Tuning a minibinder against a Clostridium HI0074-family protein

Our target is a nucleotidyltransferase substrate binding protein of the HI0074 family, from Clostridium: MNSLNNERLKYISISMQDVIKDLDEIISIYDSQPIVIQKHLEQSFRTSFLQYKELLGNYMSQCLKILAISVNKITYADAIELCIKEEFLPKNEIVLYKTLSKFRNDTAHVYKKPPFKVLIEFYKEHRDFLINIIKTINSVIKKG

We start from this 64-residue minibinder: SLEKDKKDLVDALKNNPKSGRFYLKFLKWNLEQMSKVYGELSEEDKKEYENIKEIVEAAEKAMQ

This is the structural model for those sequences.
């Protein structure tokens, strides 16, 4: 990896860490808030969570560039498997990556927009998975 | 592919059940929401509904 990619990867990693911090803060105060504030926190949680997903997409795009693979020539599932093989993503749970890929901010089709309950349940159950991605990115930066 | 999607979920239910059960629950939620508006779904979304339904059915069969 070259120095230009390294700076972009550092930005992605730091930004993902900031998202995790924000999500943790929202969770820590959520239950103690009045309903009006809870609704604002739900929207903030959704926005931050989807930012993490966007940052992961940006990271994978950088990884595919390094591998000289066109984004138009590969499916999301194949890109994930290749990134795991190349140690750009942590080895495990393809279904977690698939679950994350289905979280969408598509307000035109409500059946595709996961409710807050689903997002927070995923985060609480799989926070370590999201942290492991960041750790893997940091390892890639260190080796580069 | 639909067959790989079925296999991935079935394998996850055996090897990583926490993750597999979450994904299965999410797919079931998705089917429920789509069924409420089925008549208004596009042809593409009706196909997606049928694909998700097949994945869920394969997963539930494997759990028995």
């Amino acid at each position: 990896m070259n120095s230009l990619n390294n700076e972009r990867l550092k930005y992605i990693s730091i930004s993902m860490q900031d998202v995790i911090k924000d999500l943790d803060e929202i969770i820590s105060i959520y239950d103690s808030q009045p309903i009006v504030i809870q609704k604002h926190l739900e929207q903030s949680f959704r926005t931050s969570f989807l930012q993490y997903k966007e940052l992961l997409g940006n990271y994978m795009s950088q990884c595919l560039k390094i591998l000289a693979i066109s984004v138009n020539k590969i499916t999301y599932a194949d890109a994930i498997e290749l990134c795991i093989k190349e140690e750009f993503l942590p080895k495990n749970e393809i279904v977690l990556y698939k679950t994350l890929s289905k979280f969408r901010n598509d307000t035109a089709h409500v059946y595709k927009k996961p409710p807050f309950k689903v997002l927070i349940e995923f985060y609480k159950e799989h926070r370590d998975f999201l942290i492991n991605i960041i750790k893997t990115i940091n390892s890639v930066i260190k080796k580069g | 592919s639909l067959e790989k999607d079925k296999k991935d979920l079935v394998d996850a239910l055996k090897n990583n059940p926490k993750s597999g059960r979450f994904y299965l629950k999410f797919l079931k939620w998705n089917l429920e929401q789509m069924s409420k508006v089925y008549g208004e779904l596009s042809e593409e979304d009706k196909k997606e509904y049928e694909n998700i339904k097949e994945i869920v059915e394969a997963a539930e069969k494997a759990m028995q």

The site runs along the target's helices and neighboring loops. It mixes nonpolar side chains, such as Val95, Leu96 and Val118, with charged ones, such as Glu93, Lys98 and Lys102, and Tyr111 sits on a loop. The binder has three helices and makes most of its contacts through the second. Every residue I mention numbered above 64 is the target's, and the rest are the binder's.

All the structures and binding effects here are computed, and none is measured. Each mutant is built on the best design so far, which I call the baseline, and is compared with it.

1. We begin with alanine 12 to leucine. Ala12, on the first helix, rests against the target's Val95. If this substitution goes ahead, the baseline is predicted to remain the better binder. No reliable bound structure emerges, so we have no new contacts to inspect. Perhaps the gap fits a methyl group but not a leucine.

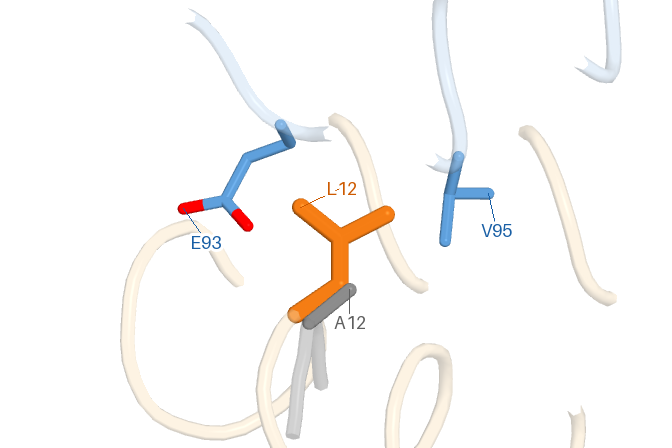
Alanine 12 to leucine near the target's Glu93 and Val95, with the old side chain gray, the new one orange and target residues blue. Here and below, any dashes link polar atoms that lie close in one sampled model; the text follows the consensus of the predictions, so the two can differ.

2. Next come aspartate 5 to glutamate, leucine 9 to isoleucine and tyrosine 23 to lysine. On the first helix, Asp5 pairs with the target's Lys98 and Leu9 grazes Val95. On the second, Tyr23 lies across Val95, Lys98 and Thr99. This mutant is predicted to be less able to bind, and its placement is uncertain. Trading an aromatic ring for a positive charge beside Lys98 could be costly, but we cannot separate the three changes.

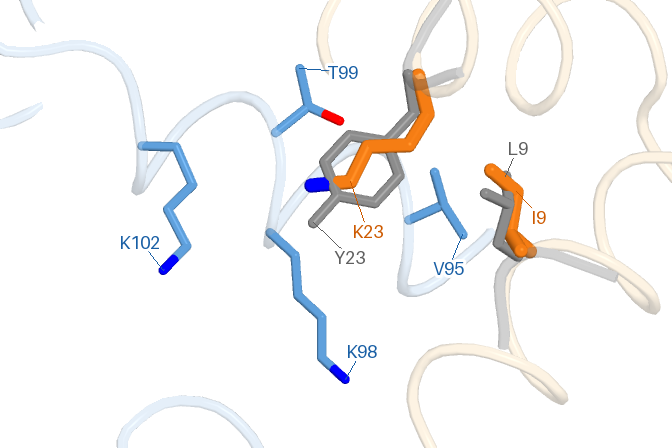
Tyrosine 23 to lysine and leucine 9 to isoleucine, with the target's Val95, Lys98, Thr99 and Lys102.

3. Now take aspartate 8 to serine with glutamine 33 to aspartate. Asp8 touches the target's Ile94 and forms a salt bridge with Lys98, while Gln33, on the second helix, leans on Tyr111. In a word, the prediction is worse. The complex cannot be modelled with confidence. Serine has no charge to offer Lys98, which may matter, though either substitution could contribute.

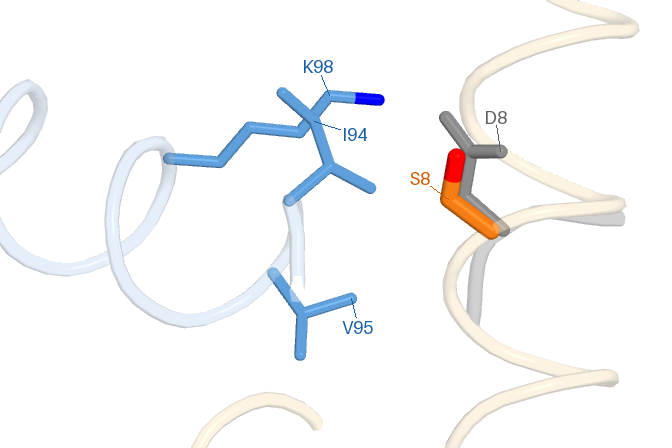
Aspartate 8 to serine beside the target's Ile94, Val95 and Lys98.

4. Here we have lysine 4 to arginine, glycine 20 to arginine and glutamate 48 to arginine. Lys4 pairs with the target's Glu81, Gly20 just reaches Val95, and Glu48, on the third helix, pairs with Lys112. Were the binder to take on all three, the expected result would be a loss of binding. There is no dependable model of this complex. Crowding at position 20 and charge reversal at 48 are both plausible causes.

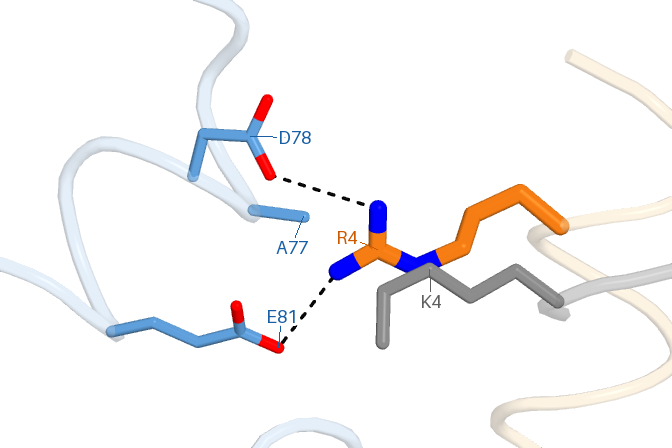
Lysine 4 to arginine near the target's Ala77, Asp78 and Glu81.

5. Consider asparagine 30 to glutamate. Asn30, on the second helix, only brushes the target's Tyr111. With glutamate installed, we have a predicted superior binder, and it becomes the baseline. Glu30 lies against Lys102 and forms a salt bridge with it, and the binder's Phe26 picks up Pro114. The longer, negative side chain probably helps by reaching a positive charge that asparagine leaves unused.

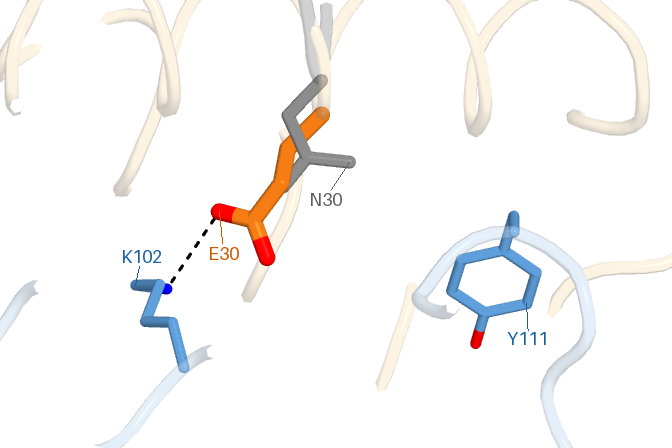
Asparagine 30 to glutamate, with the target's Lys102 and Tyr111.

6. We turn to leucine 9 to phenylalanine. Leu9 makes only glancing contact with the target's Val95. If this goes ahead, the baseline is expected to be the far better binder. The mutant finds no convincing position on the target. So light a contact hardly explains so large a loss, but the ring might disturb packing among the binder's own helices.

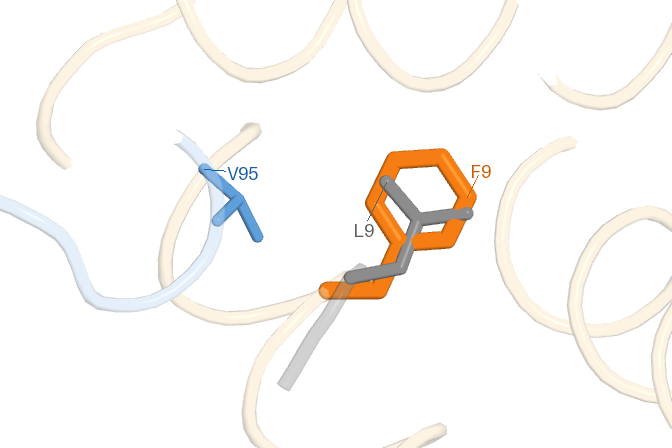
Leucine 9 to phenylalanine near the target's Val95.

7. This mutant combines glutamate 30 to histidine and aspartate 45 to threonine. Glu30 holds the target's Lys102, and Asp45, on the third helix, hydrogen-bonds to Tyr111. The pair is predicted to leave the binder much less able to bind, and no trustworthy complex emerges. Both negative charges are gone. Losing the Lys102 salt bridge is a reasonable suspect, though not an isolated one.

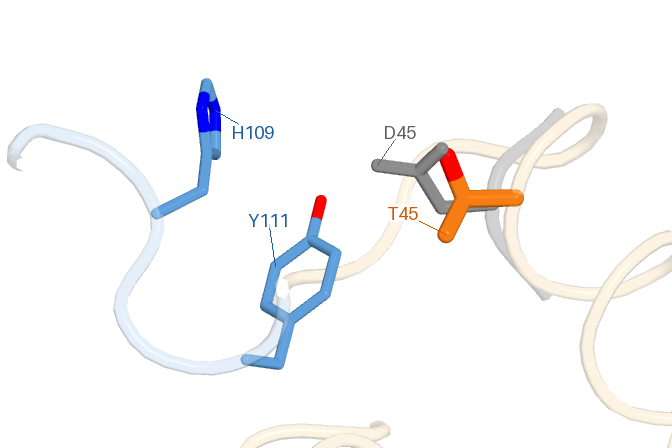
Aspartate 45 to threonine beside the target's His109 and Tyr111.

8. Now we try phenylalanine 26 to valine with glutamate 40 to lysine. Both are on the second helix, where Phe26 contacts the target's Lys102, Phe103, Pro114 and Val118, and Glu40 has no stable partner on the target. My one word for this prediction is better, and both substitutions join the baseline. Val26 keeps only Lys102, and Lys40 makes no lasting contact, so the contacts don't explain the gain. A smaller side chain may let the helix sit more comfortably, or the charge change may help indirectly.

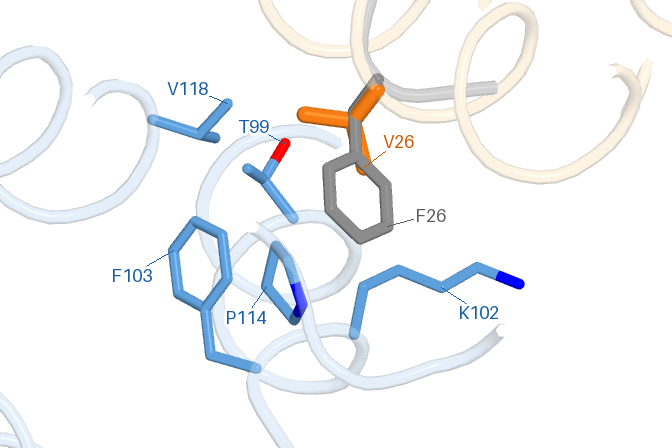
Phenylalanine 26 to valine among the target's Thr99, Lys102, Phe103, Pro114 and Val118.

9. Next are lysine 18 to arginine and glutamate 30 to alanine. Lys18, early in the second helix, rests on the target's Glu125, and Glu30 pairs with Lys102. Were the binder to adopt these, the computed result would be a large loss of binding. Arg18 still meets Glu125, whereas Ala30 loses Lys102 and merely skims Tyr111. That points toward the missing salt bridge, in keeping with mutants 5 and 7, although arginine could share the cost.

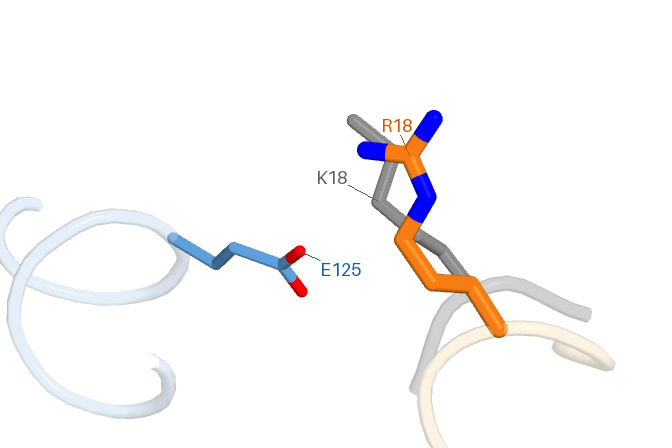
Lysine 18 to arginine beside the target's Glu125.

10. We return to an earlier position with valine 26 to glutamate. Val26 sits against the target's Lys102. With glutamate in place, the model gives us an inferior binder. Glu26 forms no salt bridge with that lysine and only grazes Thr99, Phe103, Pro114 and Val118. These mostly nonpolar surroundings probably accept phenylalanine or valine more readily than an unpaired charge.

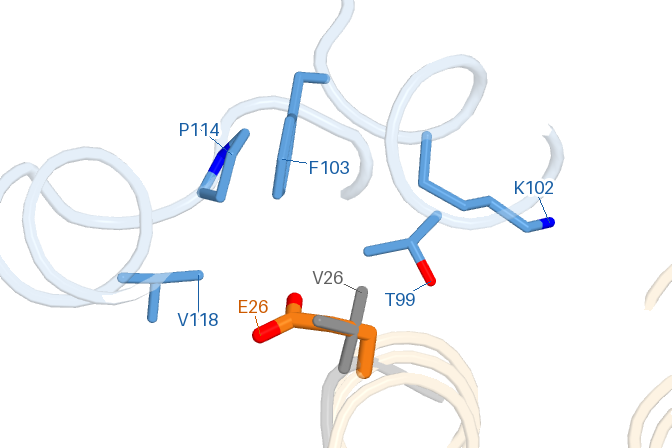
Valine 26 to glutamate among the target's Thr99, Lys102, Phe103, Pro114 and Val118.

11. Take methionine 34 to isoleucine with aspartate 45 to threonine. Both original residues engage the target's Tyr111, Met34 by packing from the second helix and Asp45 by a hydrogen bond. If these go ahead, the baseline should, by prediction, stay the better binder. Ile34 loses steady contact, Thr45 just brushes Ala108 and His109, and the binder's Glu48 parts from Lys112. The likely problem is a looser hold on this loop, with neither substitution singled out.

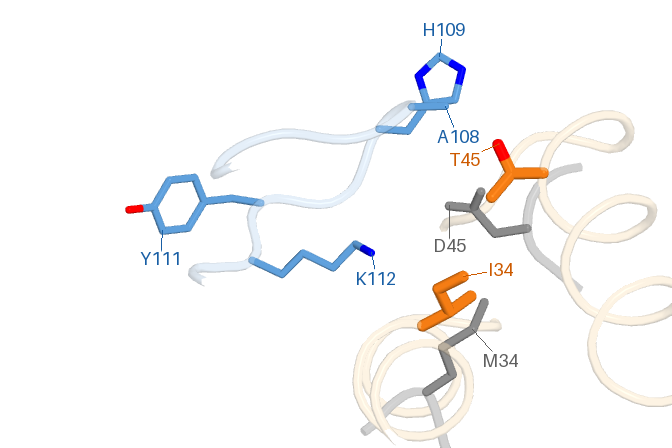
Aspartate 45 to threonine and methionine 34 to isoleucine, with the target's Ala108, His109, Tyr111 and Lys112.

12. Here are aspartate 5 to glutamate, alanine 12 to arginine and lysine 18 to tyrosine. The original residues meet the target's Lys98, Val95 and Glu125, respectively. This mutant is computed to be far less able to bind, and it has no well-defined bound arrangement. A bulky residue at position 12 echoes mutant 1, so crowding is plausible, but the other changes may also hurt.

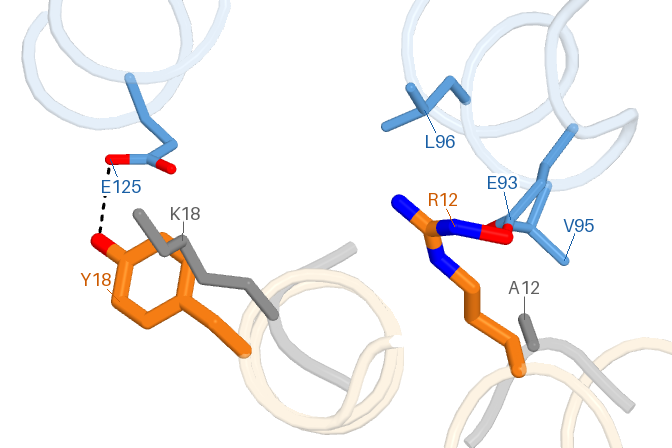
Alanine 12 to arginine and lysine 18 to tyrosine, with the target's Glu93, Val95, Leu96 and Glu125.

13. Now glutamine 33 to aspartate appears alone. Gln33 lies against the target's Tyr111. In a word, the predicted effect is roughly neutral, and we keep the baseline. Asp33 touches Lys112 instead, while Glu30 gains packing and a hydrogen bond with Tyr111. Meanwhile, Asp45 loses its bond to Tyr111 and Glu48 its bridge to Lys112, so gains and losses may cancel. This casts suspicion on Ser8 in mutant 3, although the baseline has since changed.

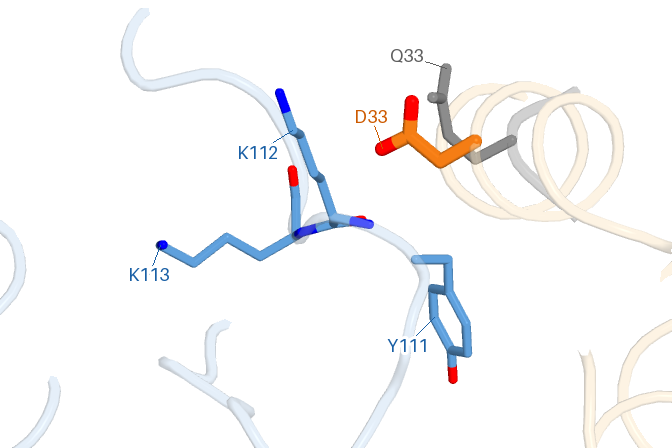
Glutamine 33 to aspartate near the target's Tyr111, Lys112 and Lys113.

14. We move to asparagine 16 to arginine and serine 19 to methionine. Asn16, in the loop before the second helix, touches and hydrogen-bonds to the target's Glu93. Ser19, just inside that helix, contacts Leu96. Were both adopted, we would expect a large loss of binding. Arg16 touches Glu93 with neither a hydrogen bond nor a salt bridge, and Met19 lies against Glu93 and Leu96. This corner seems to prefer short polar side chains.

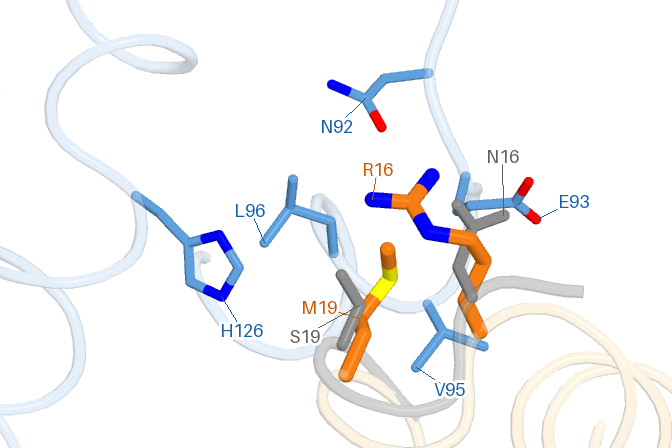
Serine 19 to methionine and asparagine 16 to arginine, with the target's Asn92, Glu93, Val95, Leu96 and His126.

15. Consider lysine 25 to glutamate. Lys25, on the second helix, forms a salt bridge with the target's Glu121. With the charge reversed, we get a predicted near-equivalent binder, and the baseline stands. Glu25 has no steady partner. Elsewhere, Glu30 gains Tyr111 and Val37 gains Val110, while Asp45 and Glu48 let go of Tyr111 and Lys112. Either the original bridge contributes little or the rearrangement makes up for it.

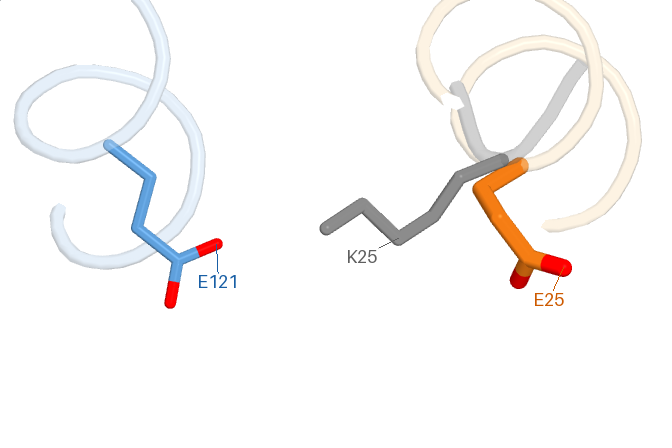
Lysine 25 to glutamate beside the target's Glu121.

16. This mutant carries leucine 24 to phenylalanine, tryptophan 29 to leucine and methionine 63 to leucine. Trp29, on the second helix, spreads over the target's Tyr111, Lys112, Lys113, Pro114 and Pro115. Leu24, on the same helix, and Met63, on the third, make no stable target contact. If these go ahead, the baseline is predicted to be outperformed, so we carry all three forward. Leu29 only skims Val118, and Phe24 and Leu63 stay off the interface. Glu30 now packs against and hydrogen-bonds to Tyr111, and Gln33 reaches Lys112. Tyr23 loses a contact with Lys102, and Asp45 and Glu48 release Tyr111 and Lys112. Similar shifts accompany the neutral mutants 13 and 15, so they hardly explain the gain. Less bulk against the loop or better packing within the binder might.

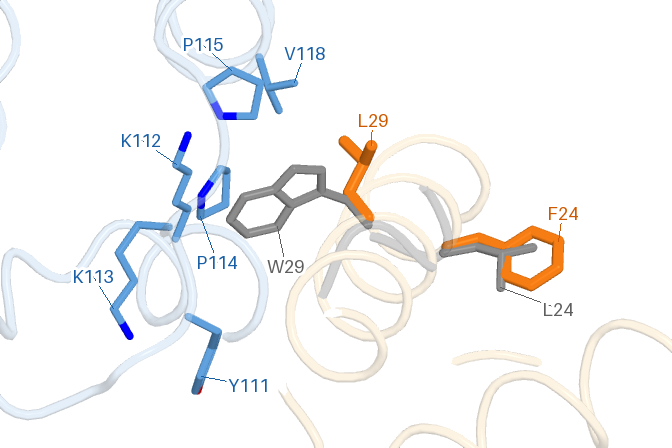
Tryptophan 29 to leucine and leucine 24 to phenylalanine, with the target's Tyr111 through Pro115 and Val118.

17. Next come aspartate 8 to methionine, lysine 40 to leucine and glutamate 48 to tryptophan. Asp8 touches the target's Ile94 and pairs with Lys98, though it sits near the like-charged Glu81. Lys40 grazes Val110, and Glu48 now pairs with Lys102. The mutant is predicted to be much less able to bind. Met8 packs against Ile94, Val95 and Lys98, Leu40 has no steady contact, and Trp48 scarcely reaches Lys102. Tyr23 regains Lys102 and Asp45 regains Tyr111, but Glu30 loses its packing on both and its hydrogen bond to Tyr111. The added nonpolar contact apparently cannot repay these losses and two missing salt bridges.

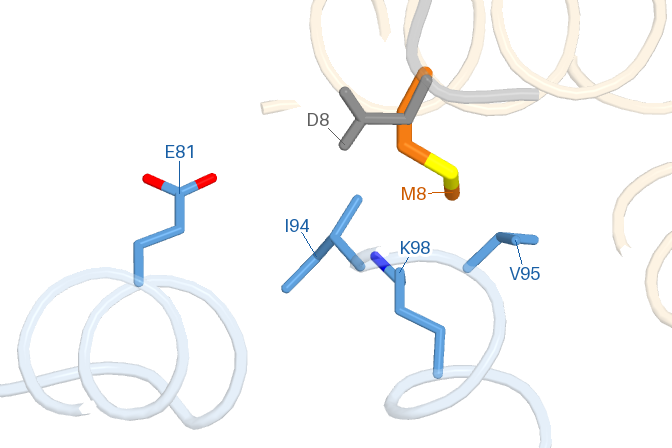
Aspartate 8 to methionine among the target's Glu81, Ile94, Val95 and Lys98.

18. Now take serine 19 to lysine. In this baseline, Ser19 hydrogen-bonds to the target's Glu93 and touches Leu96. Summed up in a word, the prediction is worse. Lys19 lies against both residues but loses the hydrogen bond and forms no salt bridge. As with methionine in mutant 14, a long side chain seems poorly suited here, even one with a complementary charge.

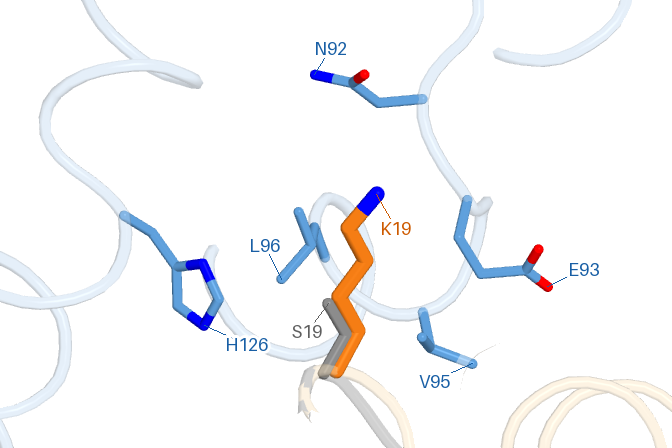
Serine 19 to lysine near the target's Asn92, Glu93, Val95, Leu96 and His126.

The best design overall is mutant 16, which also inherits the substitutions of mutants 5 and 8. It carries Phe24, Val26, Leu29, Glu30, Lys40 and Leu63. It is predicted to bind far better than the starting design, and its interface is modelled with confidence.

Its sequence is: SLEKDKKDLVDALKNNPKSGRFYFKVLKLELEQMSKVYGKLSEEDKKEYENIKEIVEAAEKALQ

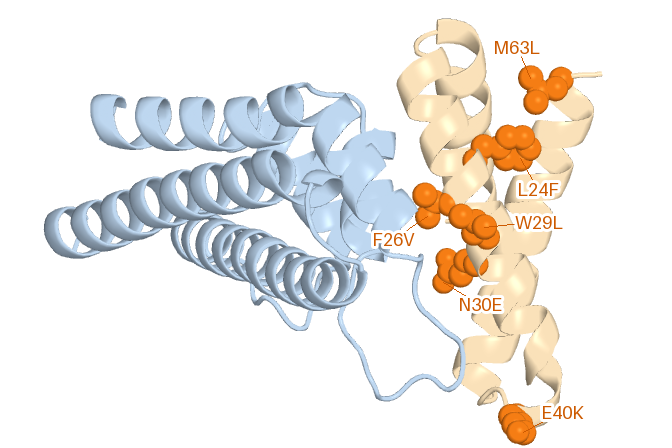
The whole final complex, with the target pale blue, the binder pale orange and side chains that differ from the start shown as orange spheres.

So what does this target want? The predictions favor acidic binder residues facing its lysines. Glu30 against Lys102 is the clearest case, being the one gain traced to a single substitution. Glu48 joins it there, and Asp5 and Asp8 meet Lys98, though their evidence comes from combined changes. Lys4 pairs with the target's Glu81, while the bridge from Lys25 to Glu121 appears dispensable.

The modelled nonpolar contact centers on the binder's Phe22, never varied here, against Thr99, Val118, Glu121 and Phe122, and on Tyr23 across Val95, Lys98 and Thr99. The target's Tyr111 is held by Glu30, Gln33, Met34, Val37 and Leu41. Positions 26 and 29 do well with valine and leucine, each introduced alongside other changes, so a large aromatic contact is not required at either.

Finally, the predictions favor a small Ala12 against Val95 and the short polar Asn16 and Ser19 beside Glu93. They argue against bulk at those positions, phenylalanine at 9, a negative charge at 26, and giving up the acidic partners of Lys98 and Lys102.